Student: Which surface of the target, ferrous iron transport protein A, does this minibinder cover?

The target sequence is MENLRPLCLIPMGKTGSIKKITGKDIIKRRLMDLGFVEGTAVKAVRKSPTGDPTAYLVKGVLIALRKEEASMVLCVEGGVSNERGFPRGD

The starting binder is PPPPDGYRFVVIYNPDGSSATRLEADDAEMIREWYEGFRADGYKPVLVKSRAEAKALVAAANQ

Here is the predicted structure of the unmutated complex.
Amino acid sequence: MENLRPLCLIPMGKTGSIKKITGKDIIKRRLMDLGFVEGTAVKAVRKSPTGDPTAYLVKGVLIALRKEEASMVLCVEGGVSNERGFPRGD
Amino acid sequence: PPPPDGYRFVVIYNPDGSSATRLEADDAEMIREWYEGFRADGYKPVLVKSRAEAKALVAAANQ
């Protein structure tokens, strides 16, 4: 079995590949609408000044998630990033 | 209190204005913290009212 980790445990600057989203259907649907879908790379970019929430780069957009929400997203760390950081140069 | 029905938006320009990214968060306090943090780091954040407006500003900046 691959090394699954909650998104909230992916280190700053590192990327995970989304494998599945746990939790209640309404939160799962919102995350999927924001681009958190299986196979998508997500990069942990920046913590807020107070340490939570964290901004995650997904499909060129920064999405701020609280630790509780990010813990519902299970990833394989070390996935391929389609971003080098933020802000994105085109 | 934050609106119950949506995310909040900020468009973050590079200091020289050459490109931009947008950030979404689901309450106003979270957005304010991000705004101030980016501003302190030398970026030029701008609060916007809608996802459509944020997307348009990013597209214009990055063309």

Tutor: It covers an exposed strand edge and the surface beside it. The binder's second strand forms backbone hydrogen bonds with target Leu62 and Ala64. Its first helix sets Trp34 against target residues 46 to 48, 53 to 55 and Ala64, while binder Asp27 and Asp41 form salt bridges with target Arg66 and Arg46, respectively. All structures and binding effects here are predictions from modelled interfaces, not measurements.

Student: Taking the best design so far as the parent, what do V10L and Y43K do?

Tutor: Together they are predicted to be harmless, without a gain, so the parent stays. Position 10, in the binder's first strand, makes no lasting target contact either way. Binder loop residue Tyr43 only grazes target Arg46, Phe86 and Pro87, so little seems lost when lysine disengages.

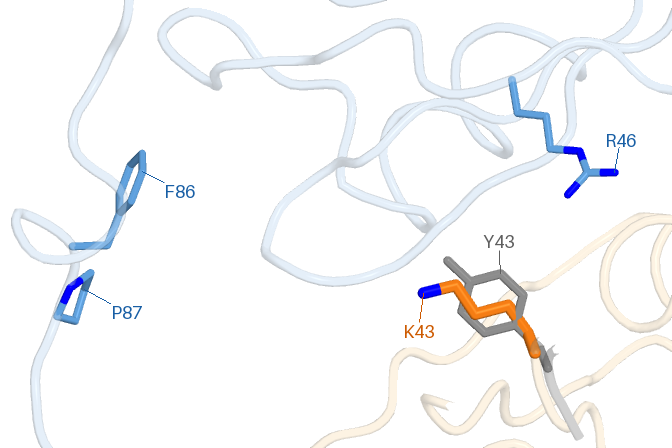
Y43K near target Arg46, Phe86 and Pro87, with the old side chain gray, the new one orange and target residues blue. Throughout, dashed lines are the polar contacts of just the one model drawn; only those that persist from model to model count as bonds in the text.

Student: What about E24I with G37A?

Tutor: This mutant scores above the parent and replaces it. Binder Ile24 keeps the strand pairing and packs against target Val61 as well as Ile63, a nonpolar patch that plausibly suits it better than glutamate. Helix position 37 trades a faint contact with target Arg46 for packing on Pro49, while binder Met30 leaves target Arg66. Either substitution could be responsible.

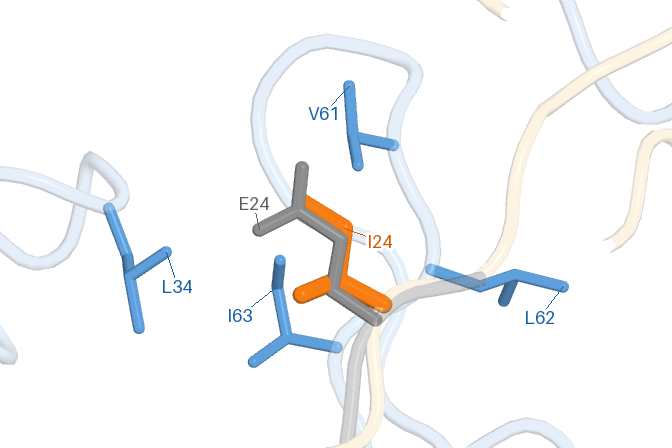
E24I beside target Leu34, Val61, Leu62 and Ile63.

Student: And Y43K alone on this parent?

Tutor: It brings a large predicted loss and is dropped. Here binder Tyr43 rests on target Phe86 and hydrogen-bonds to the backbone of Gly89. Losing that ring and hydroxyl may be the cost, but the mutant cannot be placed reliably on the target.

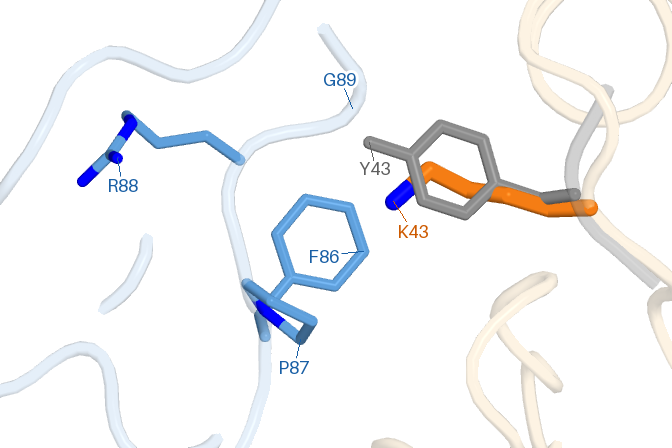
Y43K laid onto the parent's pose, near target Phe86, Pro87, Arg88 and Gly89.

Student: How does R22Y fare?

Tutor: The predicted effect is positive, and Tyr22 is carried forward. Both residues at this binder strand position touch target Val61 and pair with the backbone of Leu62, so the contacts alone don't explain it. An aromatic ring may simply cover valine better.

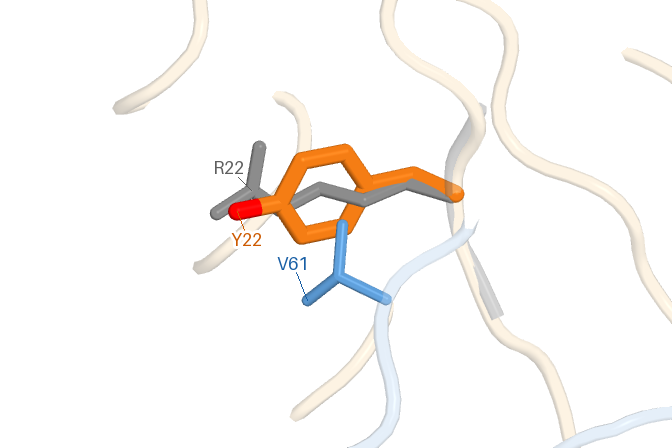
R22Y beside target Val61.

Student: What happens with E33D, W34F and K44R?

Tutor: The mutant scores far below the parent, which stays. In the parent, Trp34 is broadly packed, Glu33 skims target residues 48 to 50, and third-strand Lys44 has no stable partner on the target. The mutant has no trustworthy binding arrangement. The smaller ring is a suspect, but three things change at once.

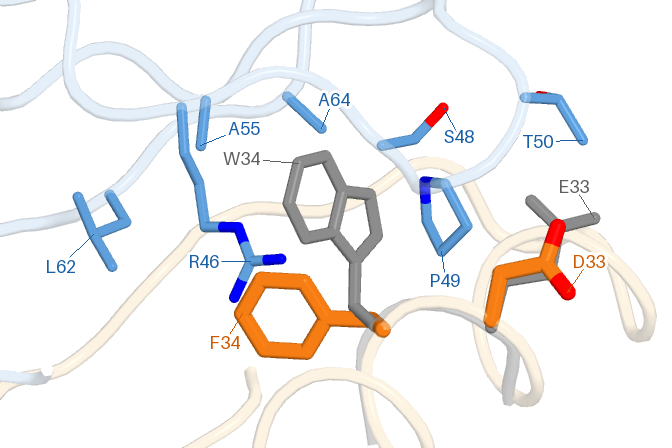
W34F and E33D laid onto the parent's pose, with target residues including Arg46, Ser48, Pro49 and Ala64.

Student: And A20Q, I24M and Y43W?

Tutor: That set is computed to be strongly unfavorable and is discarded. Binder Ala20 hardly reaches target Gly85, but Ile24 lies against target Leu34, Val61 and Ile63, and binder Tyr43 now engages target Pro87 and Arg88. Flexible methionine or bulky tryptophan could disturb those fits, though the mutant's placement is too uncertain to tell.

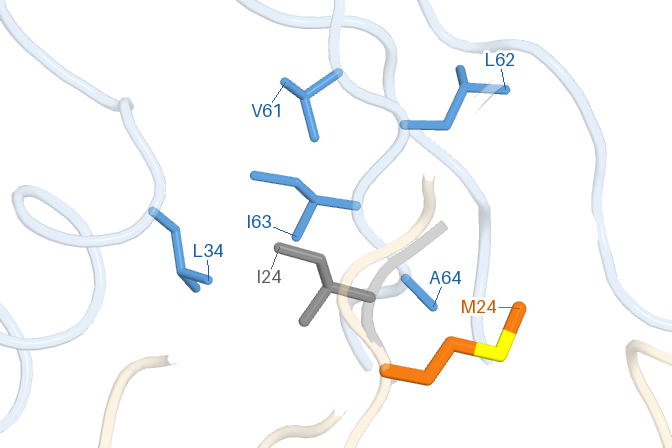
I24M with target Leu34 and Val61 through Ala64.

Student: What does pairing W34F with Y43K do?

Tutor: The predicted effect is strongly negative, so neither is kept. The pair alters both the binder's main helix contact and its loop contact with target Pro87 and Arg88. No dependable pose emerges to show what replaces them.

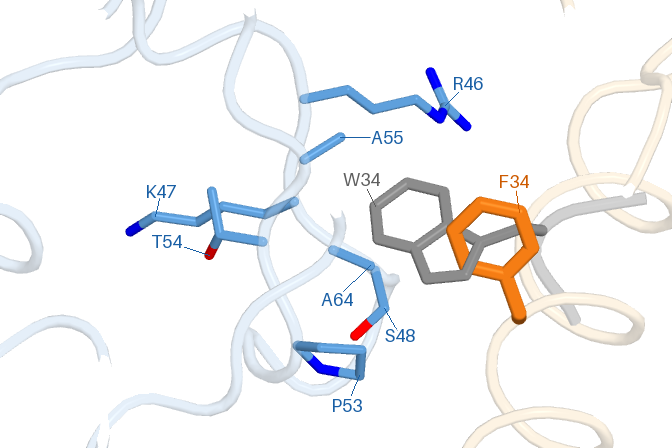
W34F among target residues including Arg46, Pro53 and Ala64.

Student: How about S19G with A25D?

Tutor: They are predicted to be helpful, and both enter the parent. Binder strand residue Asp25 packs against target Ala64, which alanine only brushes. Binder loop position 19 stays out of steady contact, and Tyr43 loses its hydrogen bond to target Pro87. Closer packing or glycine's backbone freedom might help, but the two aren't separated.

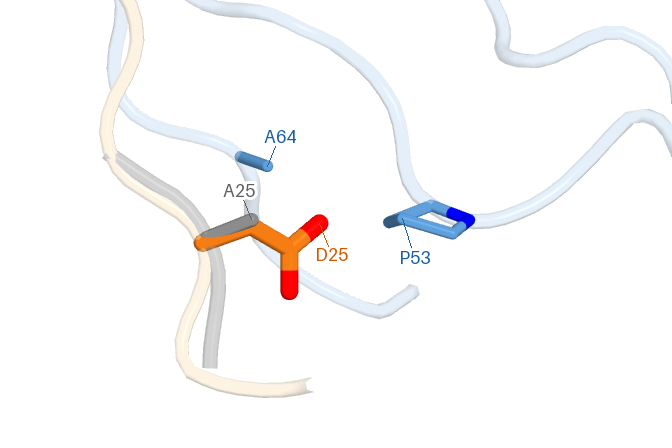
A25D near target Pro53 and Ala64.

Student: What comes of E33D, W34F and Y43K together?

Tutor: A predicted loss, leaving the parent in place. Binder Asp33 settles on target Pro49, and binder Phe38 gains target Val45 and Leu62. However, binder Phe34 misses target Ala64, and binder Lys43 keeps target Phe86 but not Arg88. Binder Ile24 also loses target Val61, Ile63 and its backbone bond to Ala64, suggesting that the paired strands loosen.

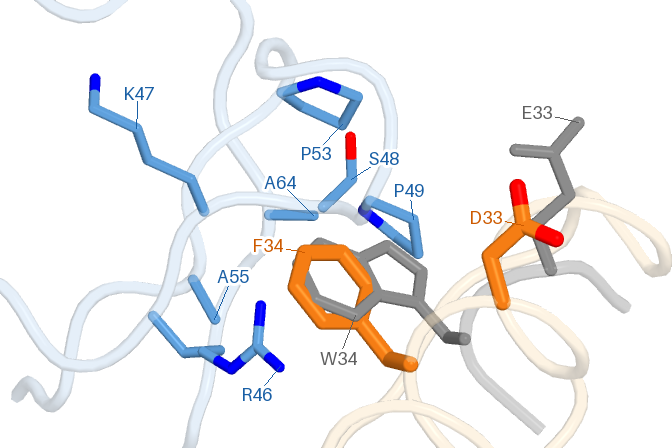
W34F and E33D with target residues including Arg46, Pro49, Pro53 and Ala64.

Student: And just W34F and Y43K on this parent?

Tutor: This mutant scores far below it and is set aside. Binder Phe34 loses target Arg46, and binder Lys43 loses target Arg88. Despite new packing elsewhere, binder Ile24 parts from target Ile63, and binder positions 24 and 25 both release target Ala64. By comparison, Asp33 appears to soften the previous mutant's loss.

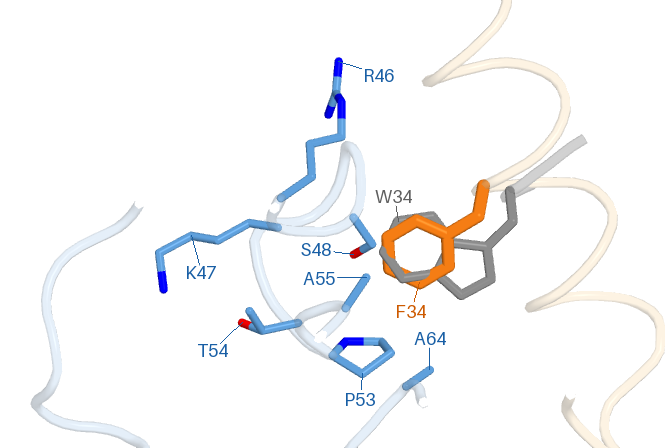
W34F near target residues 46 to 48, 53 to 55 and Ala64.

Student: What does W34F do by itself?

Tutor: It is predicted to be harmful, so the parent is unchanged. The smaller ring keeps tryptophan's partners except target Arg46. Other binder residues pick up contacts, but Ile24 loses target Val61, Ile63 and the bond to Ala64. The helix substitution thus seems to disturb the strand in this parent, and adding Y43K apparently deepens the loss.

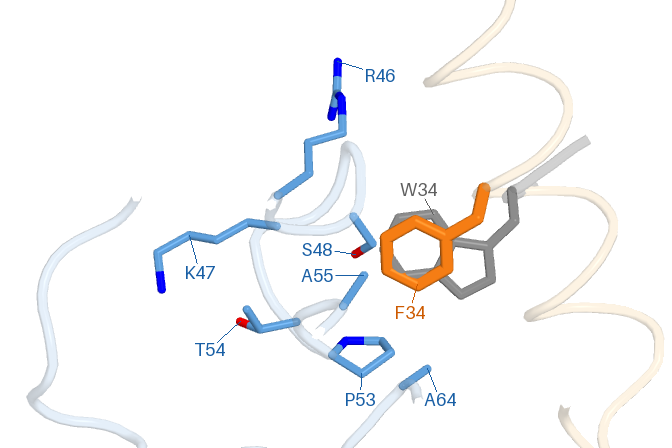
W34F with target neighbors including Arg46, Lys47, Ala55 and Ala64.

Student: What about V10L, D25A and W34F?

Tutor: The combination is computed to be favorable and becomes the parent. Binder Phe34 still lacks target Arg46, the restored Ala25 only grazes target Ala64, and binder Leu10 stays off the interface. This time, though, binder Ile24 holds its contacts. Binder Tyr7 and Glu33 gain hydrogen bonds to target Arg30 and Ser48, respectively, and binder Met30 regains target Arg66. Perhaps V10L, D25A or both let the binder seat phenylalanine without straining the strand pairing.

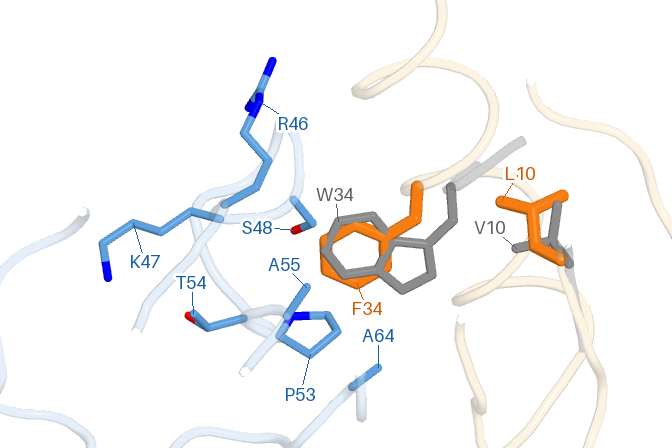
W34F and V10L, with target residues including Arg46, Ser48, Pro53 and Ala64.

Student: How does Y43K fare in this background?

Tutor: It scores about level with the parent and isn't adopted. Binder Tyr43 no longer holds the target, so there is presumably little to lose. Lysine reaches target Phe86 without evident benefit.

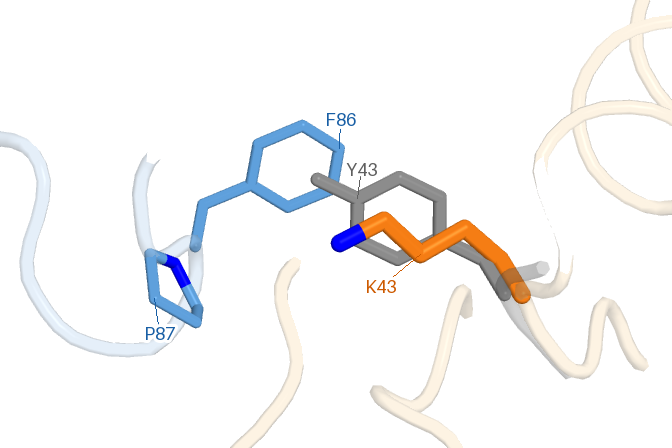
Y43K beside target Phe86 and Pro87.

Student: And A20V with D41E?

Tutor: The predicted effect is negative, and the parent stands. Binder strand residue Val20 gains target Phe86, while Glu41 on the binder helix keeps the salt bridge to target Arg46 and adds packing there. Binder Met30 also gains target Ala64 and Leu65. These added contacts don't explain the loss.

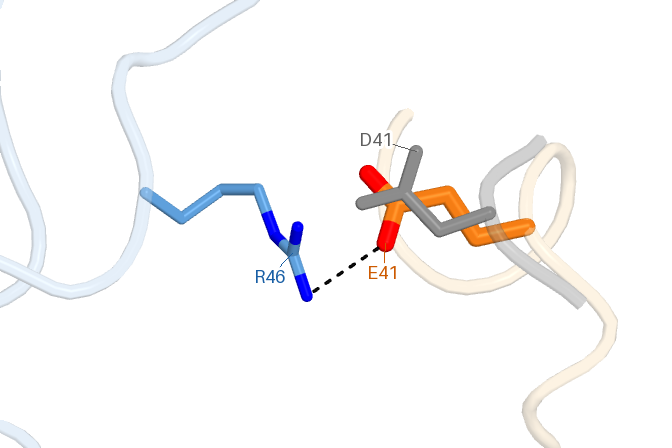
D41E beside target Arg46.

Student: What do E36D and Y43K give?

Tutor: They are computed to be roughly neutral, and neither is retained. Binder helix position 36 has no persistent target contact with either acid, and Lys43 again touches target Phe86 to no clear effect.

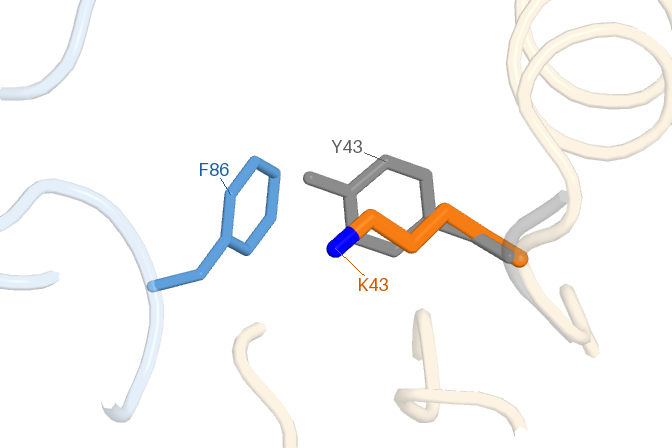
Y43K near target Phe86.

Student: What about A60E?

Tutor: No appreciable change is predicted, so the parent stays. This position in the binder's second helix engages the target with neither residue, which probably explains why the added charge matters little.

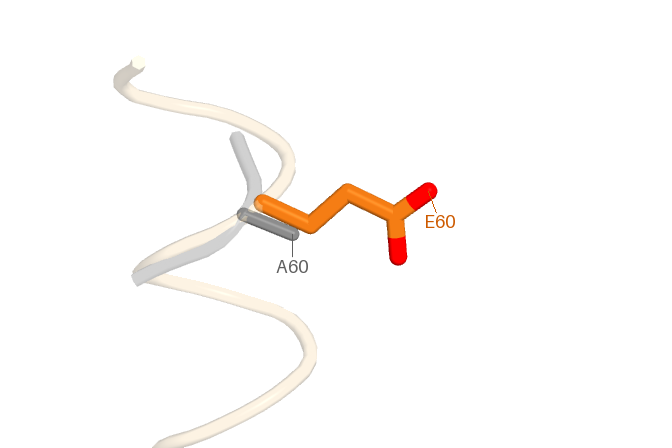
A60E, with no target residue close enough to be drawn.

Student: Which design comes out best overall?

Tutor: The one carrying V10L, S19G, R22Y, E24I, W34F and G37A. It scores far above the start, and its interface is predicted with confidence.

Its sequence is PPPPDGYRFLVIYNPDGSGATYLIADDAEMIREFYEAFRADGYKPVLVKSRAEAKALVAAANQ

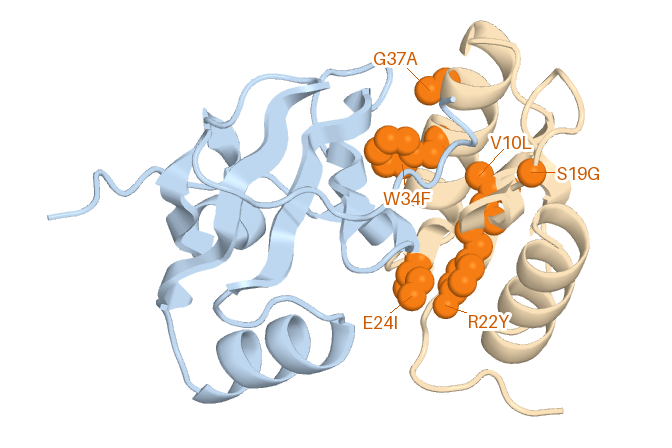
The whole final complex, with the target pale blue, the binder pale orange and side chains that differ from the start as orange spheres.

Student: So what does this target want from a binder?

Tutor: The predictions favor a strand paired with the backbone of target Leu62 and Ala64, with largely nonpolar side chains at binder Tyr22, Leu23 and Ile24 covering target Val61 through Ile63. On the binder helix, they favor an aromatic residue at 34 against the patch around target Pro53 and Ala55, supported by binder Met30, Ala37 and Phe38. Around this core, the acidic binder residues Asp26, Asp27 and Asp41 meet target Arg30, Arg66 and Arg46, respectively.

They disfavor changes that pull binder position 24 off the target strand, lysine at 43 while tyrosine there grips the target loop, and the pair A20V and D41E. The choice of ring at binder position 34 depends on the background: phenylalanine is favored only alongside Leu10 and Ala25, in a design whose strand pairing stays intact.